User: The target is the phosphocarrier protein HPr from Bacillota, a small protein rich in charged residues. How can a nanobody grip such a surface, when every charge it covers must trade water for a suitable partner?

Target: MVSASTVIKNPSGLHLRPAGILCKEALLYKSKVSFKIRTTTANAKSVLSVLGACVKSGDEITFVCEGPDEKEALAAMVKIVEDGLGE

Starting nanobody: EVQLVESGGGVVQPGGSLRLSCAASGFTSSINAMYWYRQAAGIERELIASISRSGNTLYVDSVKGRFTISRDNSENTMYLQMNSLRAEDTGLYYCAALVRERGERRVKLYWGQGTLVTVSS

The predicted pose of the binder on its target:
């Protein structure tokens, strides 16, 4: 199990298109991919779960990855957030 | 063949500084992001800092304000400037590189061999 915190920088937060980009990347990995925000844990592999977390620009989230490719999954998730999720 | 080679580790007193280097060679695809991981004895390897190809950085709380990651894309070299070192910073420091190979959907994470940093008085 590995984790890292990052700040959402893109203007829309984890709204429609950014949520889709995040979910599509998460689905590439065998590991469980989730994130925590405030008191909520969201499944990064479910766009409905991501949208339901109501993540806005400037929010800090903590990715948690657990599985055979957890380090690759975490690295990939951190990278796409830092790149701005298509924005 | 791809290779990541760390250097710059050593023995230093608390409050001291070290600069680690990681030289990447043999990669045929662009390196999308590079990372420093740290492994203390009996503990799993943990991410401590990252830098994307565009220069965006991330640090874990325990190193913020003390460590600075940087990257020279023209030479495929990454650095970690470590200041105000503490005994808890002792461990093996690994370089890692994130690559999406041409035609591959998943990324791959390549690892160096590690360089030892010992902080003791």
């Amino acid at each position: 199990m590995v984790s890292a915190s990052t700040v959402i920088k893109n203007p829309s937060g984890l709204h429609l298109r950014p949520a889709g980009i995040l979910c599509k990347e998460a689905l590439l990995y065998k590991s469980k991919v989730s994130f925590k925000i405030r008191t909520t844990t969201a499944n990064a592999k479910s766009v409905l779960s991501v949208l339901g977390a109501c993540v806005k620009s400037g929010d800090e989230i903590t990715f948690v990855c657990e599985g055979p490719d957890e380090k690759e999954a975490l690295a990939a998730m951190v990278k796409i957030v830092e790149d701005g999720l298509g924005e | 063949e791809v290779q990541l080679v760390e250097s710059g580790g050593g023995v230093v007193q608390p409050g001291g500084s070290l600069r680690l280097s990681c030289a990447a060679s043999g990669f045929t695809s662009s390196i999308n992001a590079m990372y420093w991981y740290r492994q203390a004895a009996g503990i799993e390897r943990e991410l401590i800092a990252s830098i994307s190809r565009s220069g965006n950085t991330l640090y874990v709380d325990s190193v913020k304000g003390r460590f600075t990651i940087s990257r020279d894309n023209s030479e495929n070299t990454m650095y970690l400037q470590m200041n105000s070192l503490r005994a808890e910073d002792t461990g093996l420091y690994y370089c890692a590189a994130l690559v999406r190979e041409r035609g591959e959907r998943r990324v791959k994470l390549y690892w160096g061999q590690g360089t030892l940093v010992t902080v003791s008085s």

Reply: Comparing each candidate with the current lead shows which side chains suit the site. None of these binders has been made or tested, so structures and outcomes alike are computed. Mutations are always in the binder, and numbering runs sequentially along each chain.

User: What happens to affinity when T57->A + R106->K + L109->R is introduced?

Reply: Predicted affinity falls, so the start remains the current lead. CDR2 loses a hydroxyl, while CDR3 swaps one positive side chain for another and trades a leucine for a charge. Neither design docks reliably, so contacts cannot explain the drop.

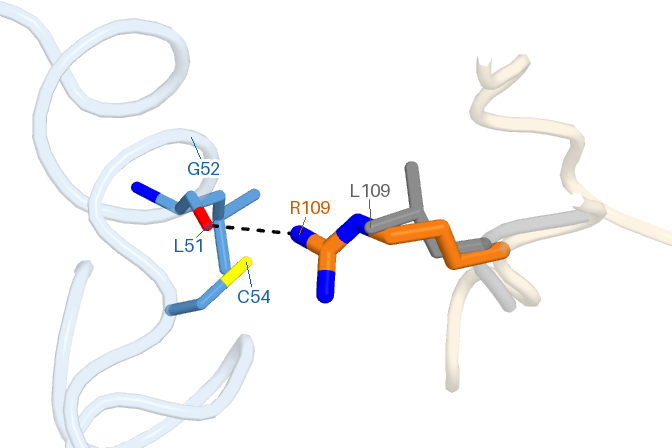
L109->R near target L51, G52 and C54, superposed on the candidate's pose, with the old side chain gray, the new orange and target residues blue. These views use one predicted model apiece and draw its polar contacts as dashes; some don't hold up in repeat predictions, and the text doesn't count them.

User: Determine whether binding rises after V107->A.

Reply: Yes, predicted binding rises, and this becomes the current lead. The binder now adopts a defined pose, with the backbone of A107 in CDR3 hydrogen-bonded to target Y29. Valine's branched side chain may obstruct that close approach.

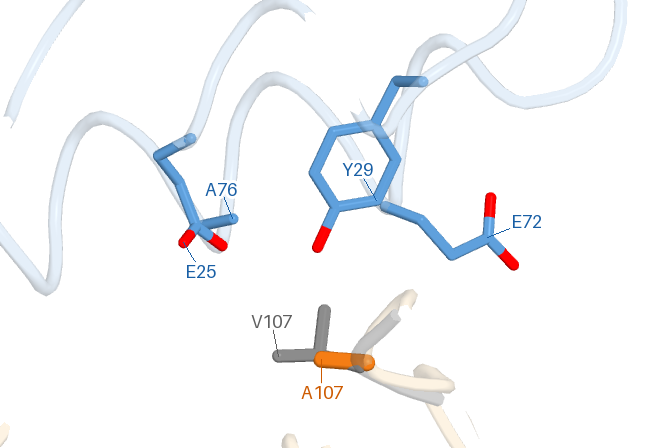
V107->A beside target E25, Y29, E72 and A76.

User: Can you tell me whether A33->Q + N56->H + R106->F damages the interface?

Reply: Yes, predicted binding suffers badly. In the current lead, A33 in CDR1 rests against target K79, N56 in CDR2 hydrogen-bonds to the backbone of target E82, and R106 forms a salt bridge with target D69. The candidate has no dependable pose. Added bulk or the lost charge could be responsible.

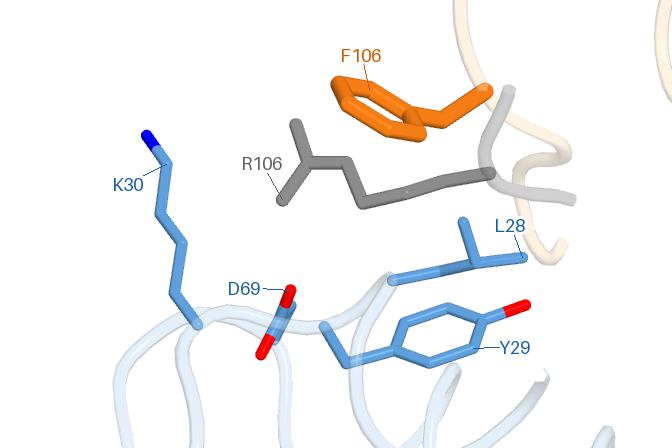
R106->F superposed on the lead's pose, near target L28, Y29, K30 and D69.

User: Categorise K108->R: affinity-enhancing, affinity-reducing or affinity-neutral.

Reply: Roughly affinity-neutral in the predictions, so K108 stays. Either positive side chain at this CDR3 position only grazes target E72, which probably leaves little to gain.

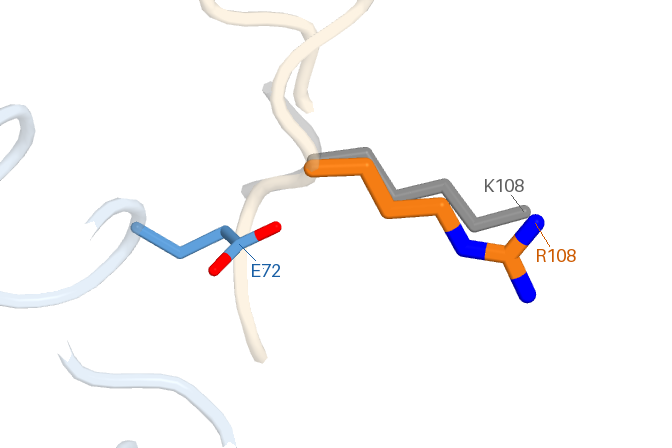
K108->R beside target E72.

User: What happens to affinity with L109->Y?

Reply: Predicted affinity falls sharply. L109 in CDR3 nestles against K71, E72 and A75 on a target helix, where alanine and the carbon stems of the charged residues can offer a nonpolar patch. With tyrosine the docking becomes uncertain, perhaps because its rigid ring does not fit.

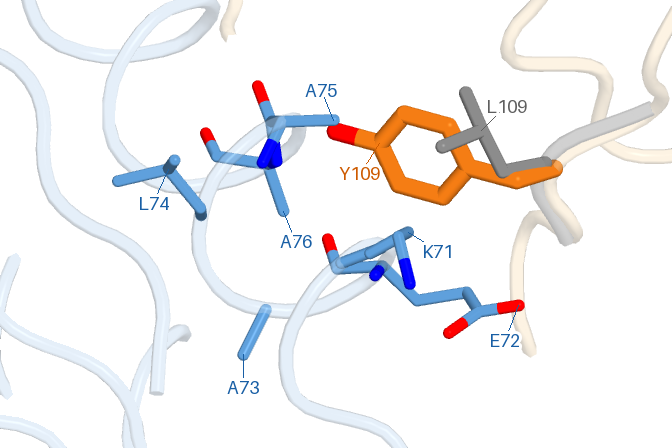
L109->Y superposed on the lead's pose, along target K71 through A76.

User: Does binding rise after L109->M?

Reply: No, it is predicted to fall steeply. Methionine is hydrophobic and close to leucine in size, yet gives no settled pose against target K71, E72 and A75. The patch seems to need leucine's shape as well as its oiliness.

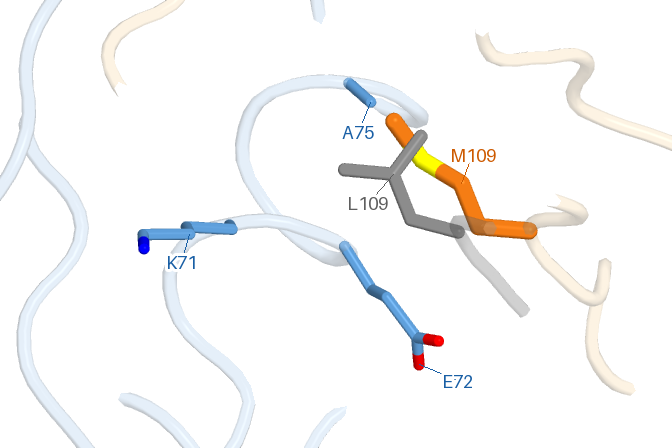
L109->M beside target K71, E72 and A75.

User: Does N56->S + R105->S + A107->G damage the interface?

Reply: Yes, modelled binding suffers severely. All three residues shrink where the current lead meets the target: N56 at target E82, R105 at target L28 and A107 at target Y29. No reliable pose remains. Shorter reach or a floppier, glycine-bearing CDR3 could explain it, but the effects are not separated.

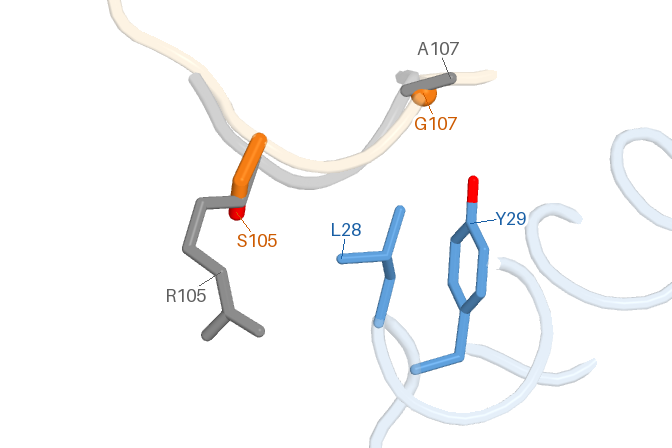
A107->G + R105->S near target L28 and Y29.

User: How would you categorise R53->K + T57->F + R106->P?

Reply: As affinity-enhancing in the predictions, and all three mutations join the current lead. P106 keeps arginine's packing against target L28 and Y29, losing the salt bridge to target D69 but also the repulsion from target K30. Proline may stiffen CDR3 too. In CDR2, before and after, position 53 has no lasting contact and position 57 only brushes target K9 and E82. No single mutation can take the credit.

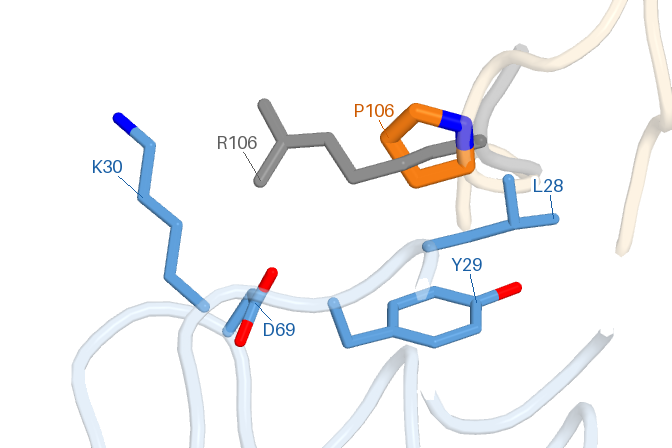
R106->P beside target L28, Y29, K30 and D69.

User: What happens to affinity when A107->V is introduced?

Reply: Computed affinity falls a long way. Restoring valine costs the defined pose, including the backbone hydrogen bond to target Y29. Alanine wins this comparison in two backgrounds, suggesting that room here is tight.

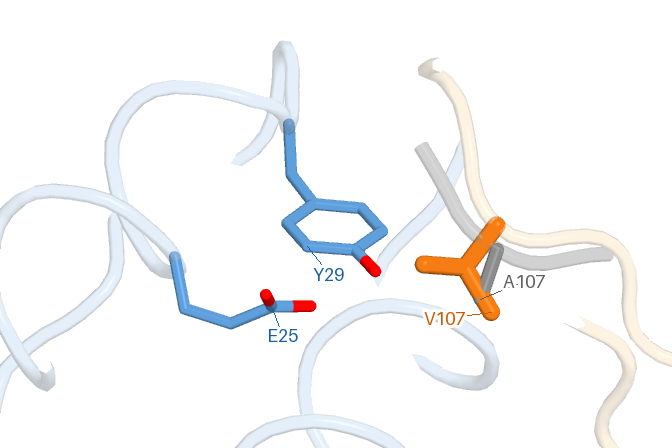
A107->V superposed on the lead's pose, near target E25 and Y29.

User: Determine whether binding rises after Y35->F + S52->Y + E104->D.

Reply: No, predicted binding drops heavily. In the current lead, Y35 in CDR1 hydrogen-bonds to the backbone of target A75, S52 in CDR2 hydrogen-bonds to target D83, and E104 in CDR3 pairs with target K24. The candidate cannot be placed with confidence. The missing hydroxyl, the bulky new ring and the shorter acid are all suspects.

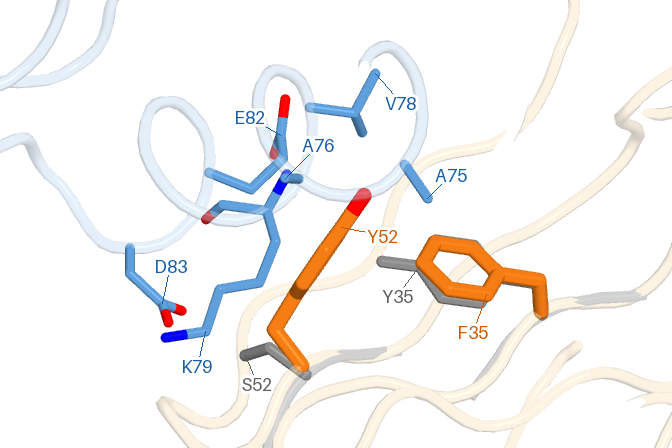
S52->Y + Y35->F superposed on the lead's pose, near target A75, K79, E82 and D83.

User: Would A33->S + E104->R + P106->R damage the interface?

Reply: Yes, binding is expected to suffer greatly. Reversing the charge at 104 breaks the salt bridge to target K24, and S33 only skims target K79 and E82. R106 regains target D69 but lies against the like-charged K30. Binder S52 and L98 also lose contact with target D83 and A76, respectively. New packing by binder N32 and L47 apparently cannot compensate.

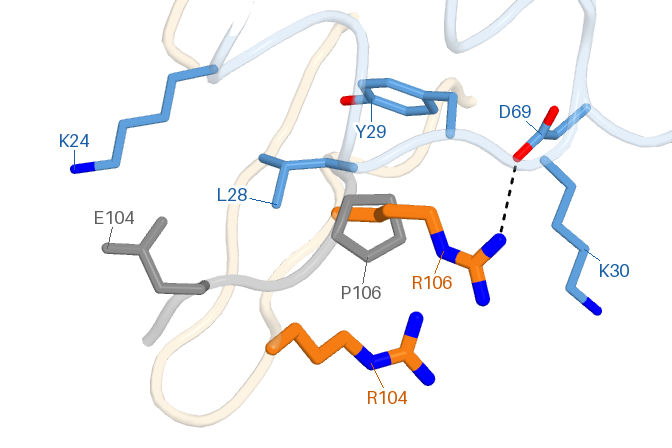
P106->R + E104->R near target K24, L28, Y29, K30 and D69.

User: Categorise Y35->T + E104->A + L109->K by its effect on affinity.

Reply: Strongly affinity-reducing, by prediction. The candidate removes the ring on target A75 and the acid facing target K24, and puts a positive charge where leucine meets target K71. Any of these might account for its uncertain docking.

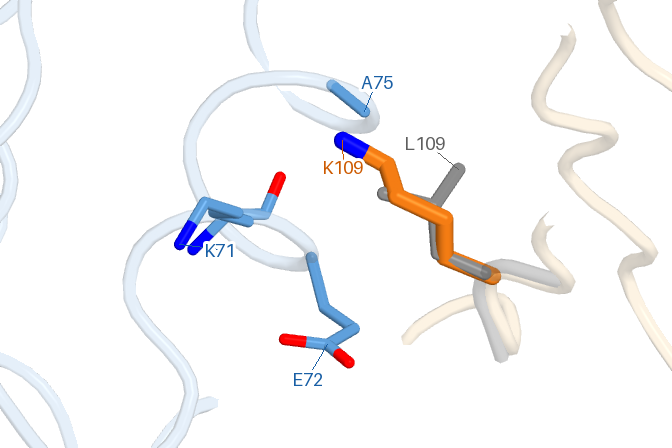
L109->K superposed on the lead's pose, near target K71, E72 and A75.

User: What does S29->F do to affinity?

Reply: Predicted affinity rises greatly, and F29 enters the current lead. Neither residue at this CDR1 position holds a contact with the target. Elsewhere, binder L58 shifts from target E82 to the nonpolar V78, and binder S52 loses its hydrogen bond to target D83. An indirect effect on loop shape is possible, but the contacts do not explain so large a gain.

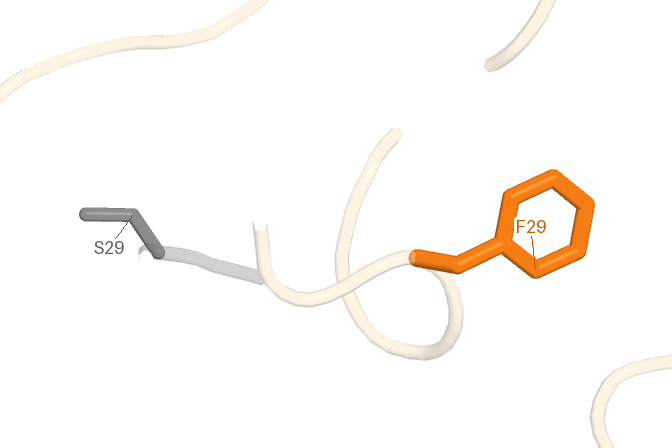
S29->F superposed on the candidate's pose, with no target residue close enough to draw.

User: Does binding rise after R105->S?

Reply: No, predicted binding stays about flat, and R105 is kept. Both side chains at this CDR3 position make only glancing contact with target L28, so length and charge seem to matter little here.

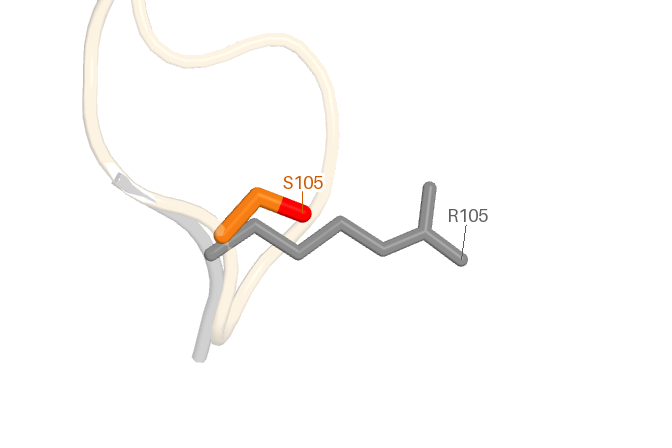
R105->S, with no target residue close enough to draw.

User: Can you tell me whether L109->V damages the interface?

Reply: Yes, predicted binding suffers badly. Valine still meets target E72 but loses K71 and A75, probably because it is a carbon shorter. Binder N56 and L58 also stop packing against target E82 and V78, respectively, so the effect appears to spread to CDR2.

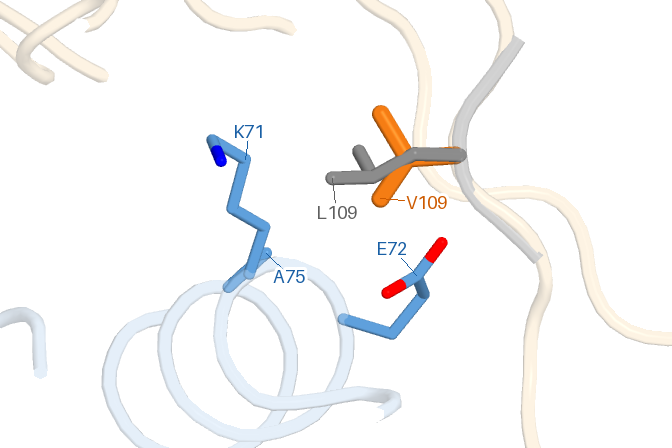
L109->V beside target K71, E72 and A75.

User: Is L98->D affinity-enhancing, affinity-reducing or affinity-neutral?

Reply: Sharply affinity-reducing in the model. L98 in CDR3 covers target A75, A76 and K79, whereas aspartate yields no trustworthy pose. Burying a carboxylate against alanines probably costs more than the nearby lysine can repay.

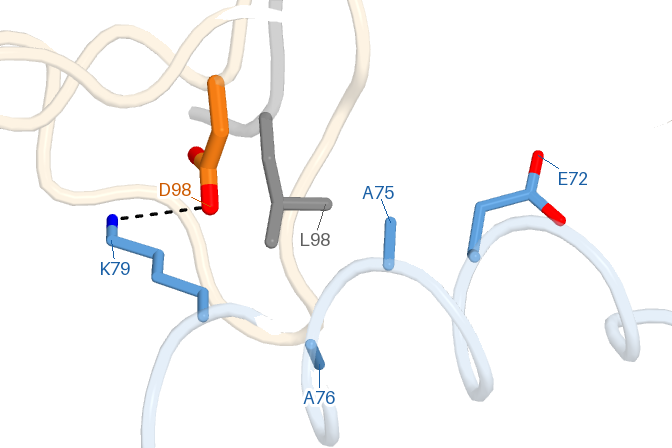
L98->D beside target E72, A75, A76 and K79.

User: What happens to affinity with A33->S + K53->R + L58->F?

Reply: Predicted affinity falls. S33 still lies against target K79, and F58 in CDR2 keeps leucine's contacts with target T6 and V78. R53 loses lysine's light touch on target D83, and binder N56 stops packing against target E82. These modest shifts single out no culprit.

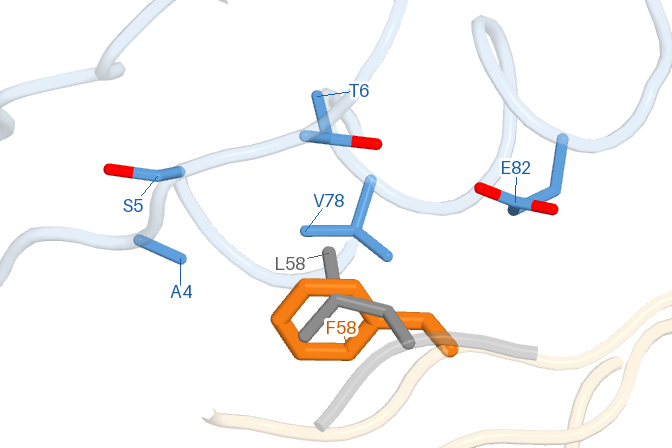
L58->F beside target A4, S5, T6, V78 and E82.

User: Determine whether binding rises after L58->Y.

Reply: No, computed binding falls. Tyrosine keeps target V78 but leaves T6 for A4 and E82. Binder D61 comes near the like-charged target E60, and binder L98 loses target K79. The larger ring seems to nudge the binder into a poorer fit.

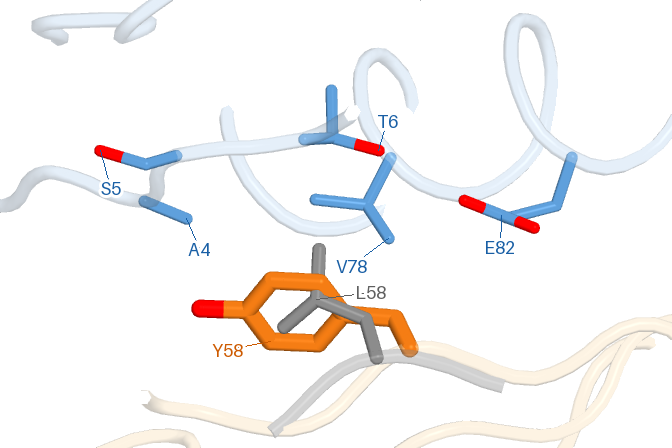
L58->Y beside target A4, S5, T6, V78 and E82.

User: Does Y35->S + L58->Y + R100->G damage the interface?

Reply: Yes, predicted binding suffers severely. The candidate removes the ring on target A75 and the CDR3 arginine that pairs with target E25, and its pose is unresolved. L58->Y alone does less harm, so one or both of the other mutations probably add to the loss.

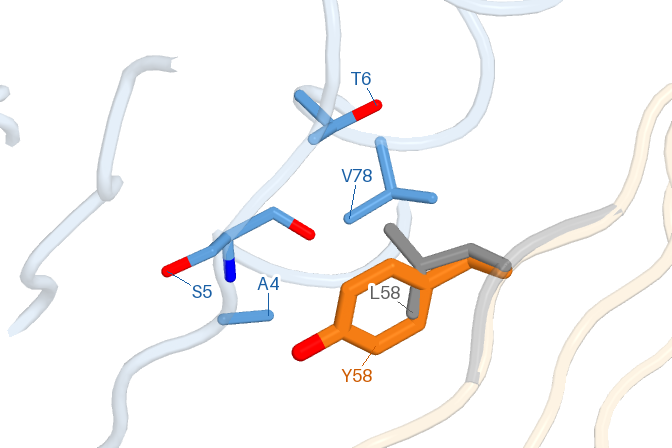
L58->Y superposed on the lead's pose, near target A4, S5, T6 and V78.

User: Which design ranks highest?

Reply: The one carrying S29->F + R53->K + T57->F + R106->P + V107->A. It has a confidently modelled interface and is predicted to bind far better than the start.

Its sequence: EVQLVESGGGVVQPGGSLRLSCAASGFTFSINAMYWYRQAAGIERELIASISKSGNFLYVDSVKGRFTISRDNSENTMYLQMNSLRAEDTGLYYCAALVRERGERPAKLYWGQGTLVTVSS

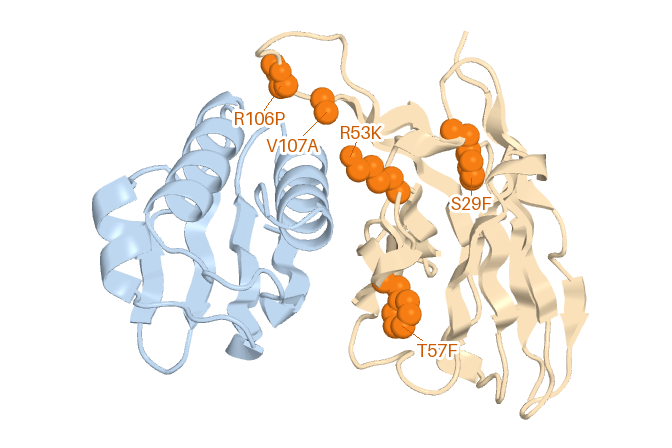
The final complex, with HPr pale blue, the binder pale orange and side chains that differ from the start as orange spheres.

User: What does this target want from a binder?

Reply: The predictions favor closely fitted nonpolar side chains along the target helix from K71 to E82. Binder L109 covers target K71, E72 and A75, binder L98 covers target A75, A76 and K79, and binder L58 spans target T6 and V78. Leucine outranks every alternative tried at these positions. Beside target Y29, they favor a small alanine at binder 107, whose backbone makes a hydrogen bond.

Around this core, binder Y35 and N56 hydrogen-bond to the target backbone, R100 pairs with target E25, A33 fits against target K79, and P106 rests on target L28 and Y29. These preferences are less certain, because those positions change only in combinations. Phenylalanine at binder 29 is strongly favored despite lying outside the interface, while binder 105 and 108 tolerate the substitutions tried.

The predictions argue against valine at binder 107, an acid at 98, tyrosine at 58, and even conservative replacements for leucine at 109.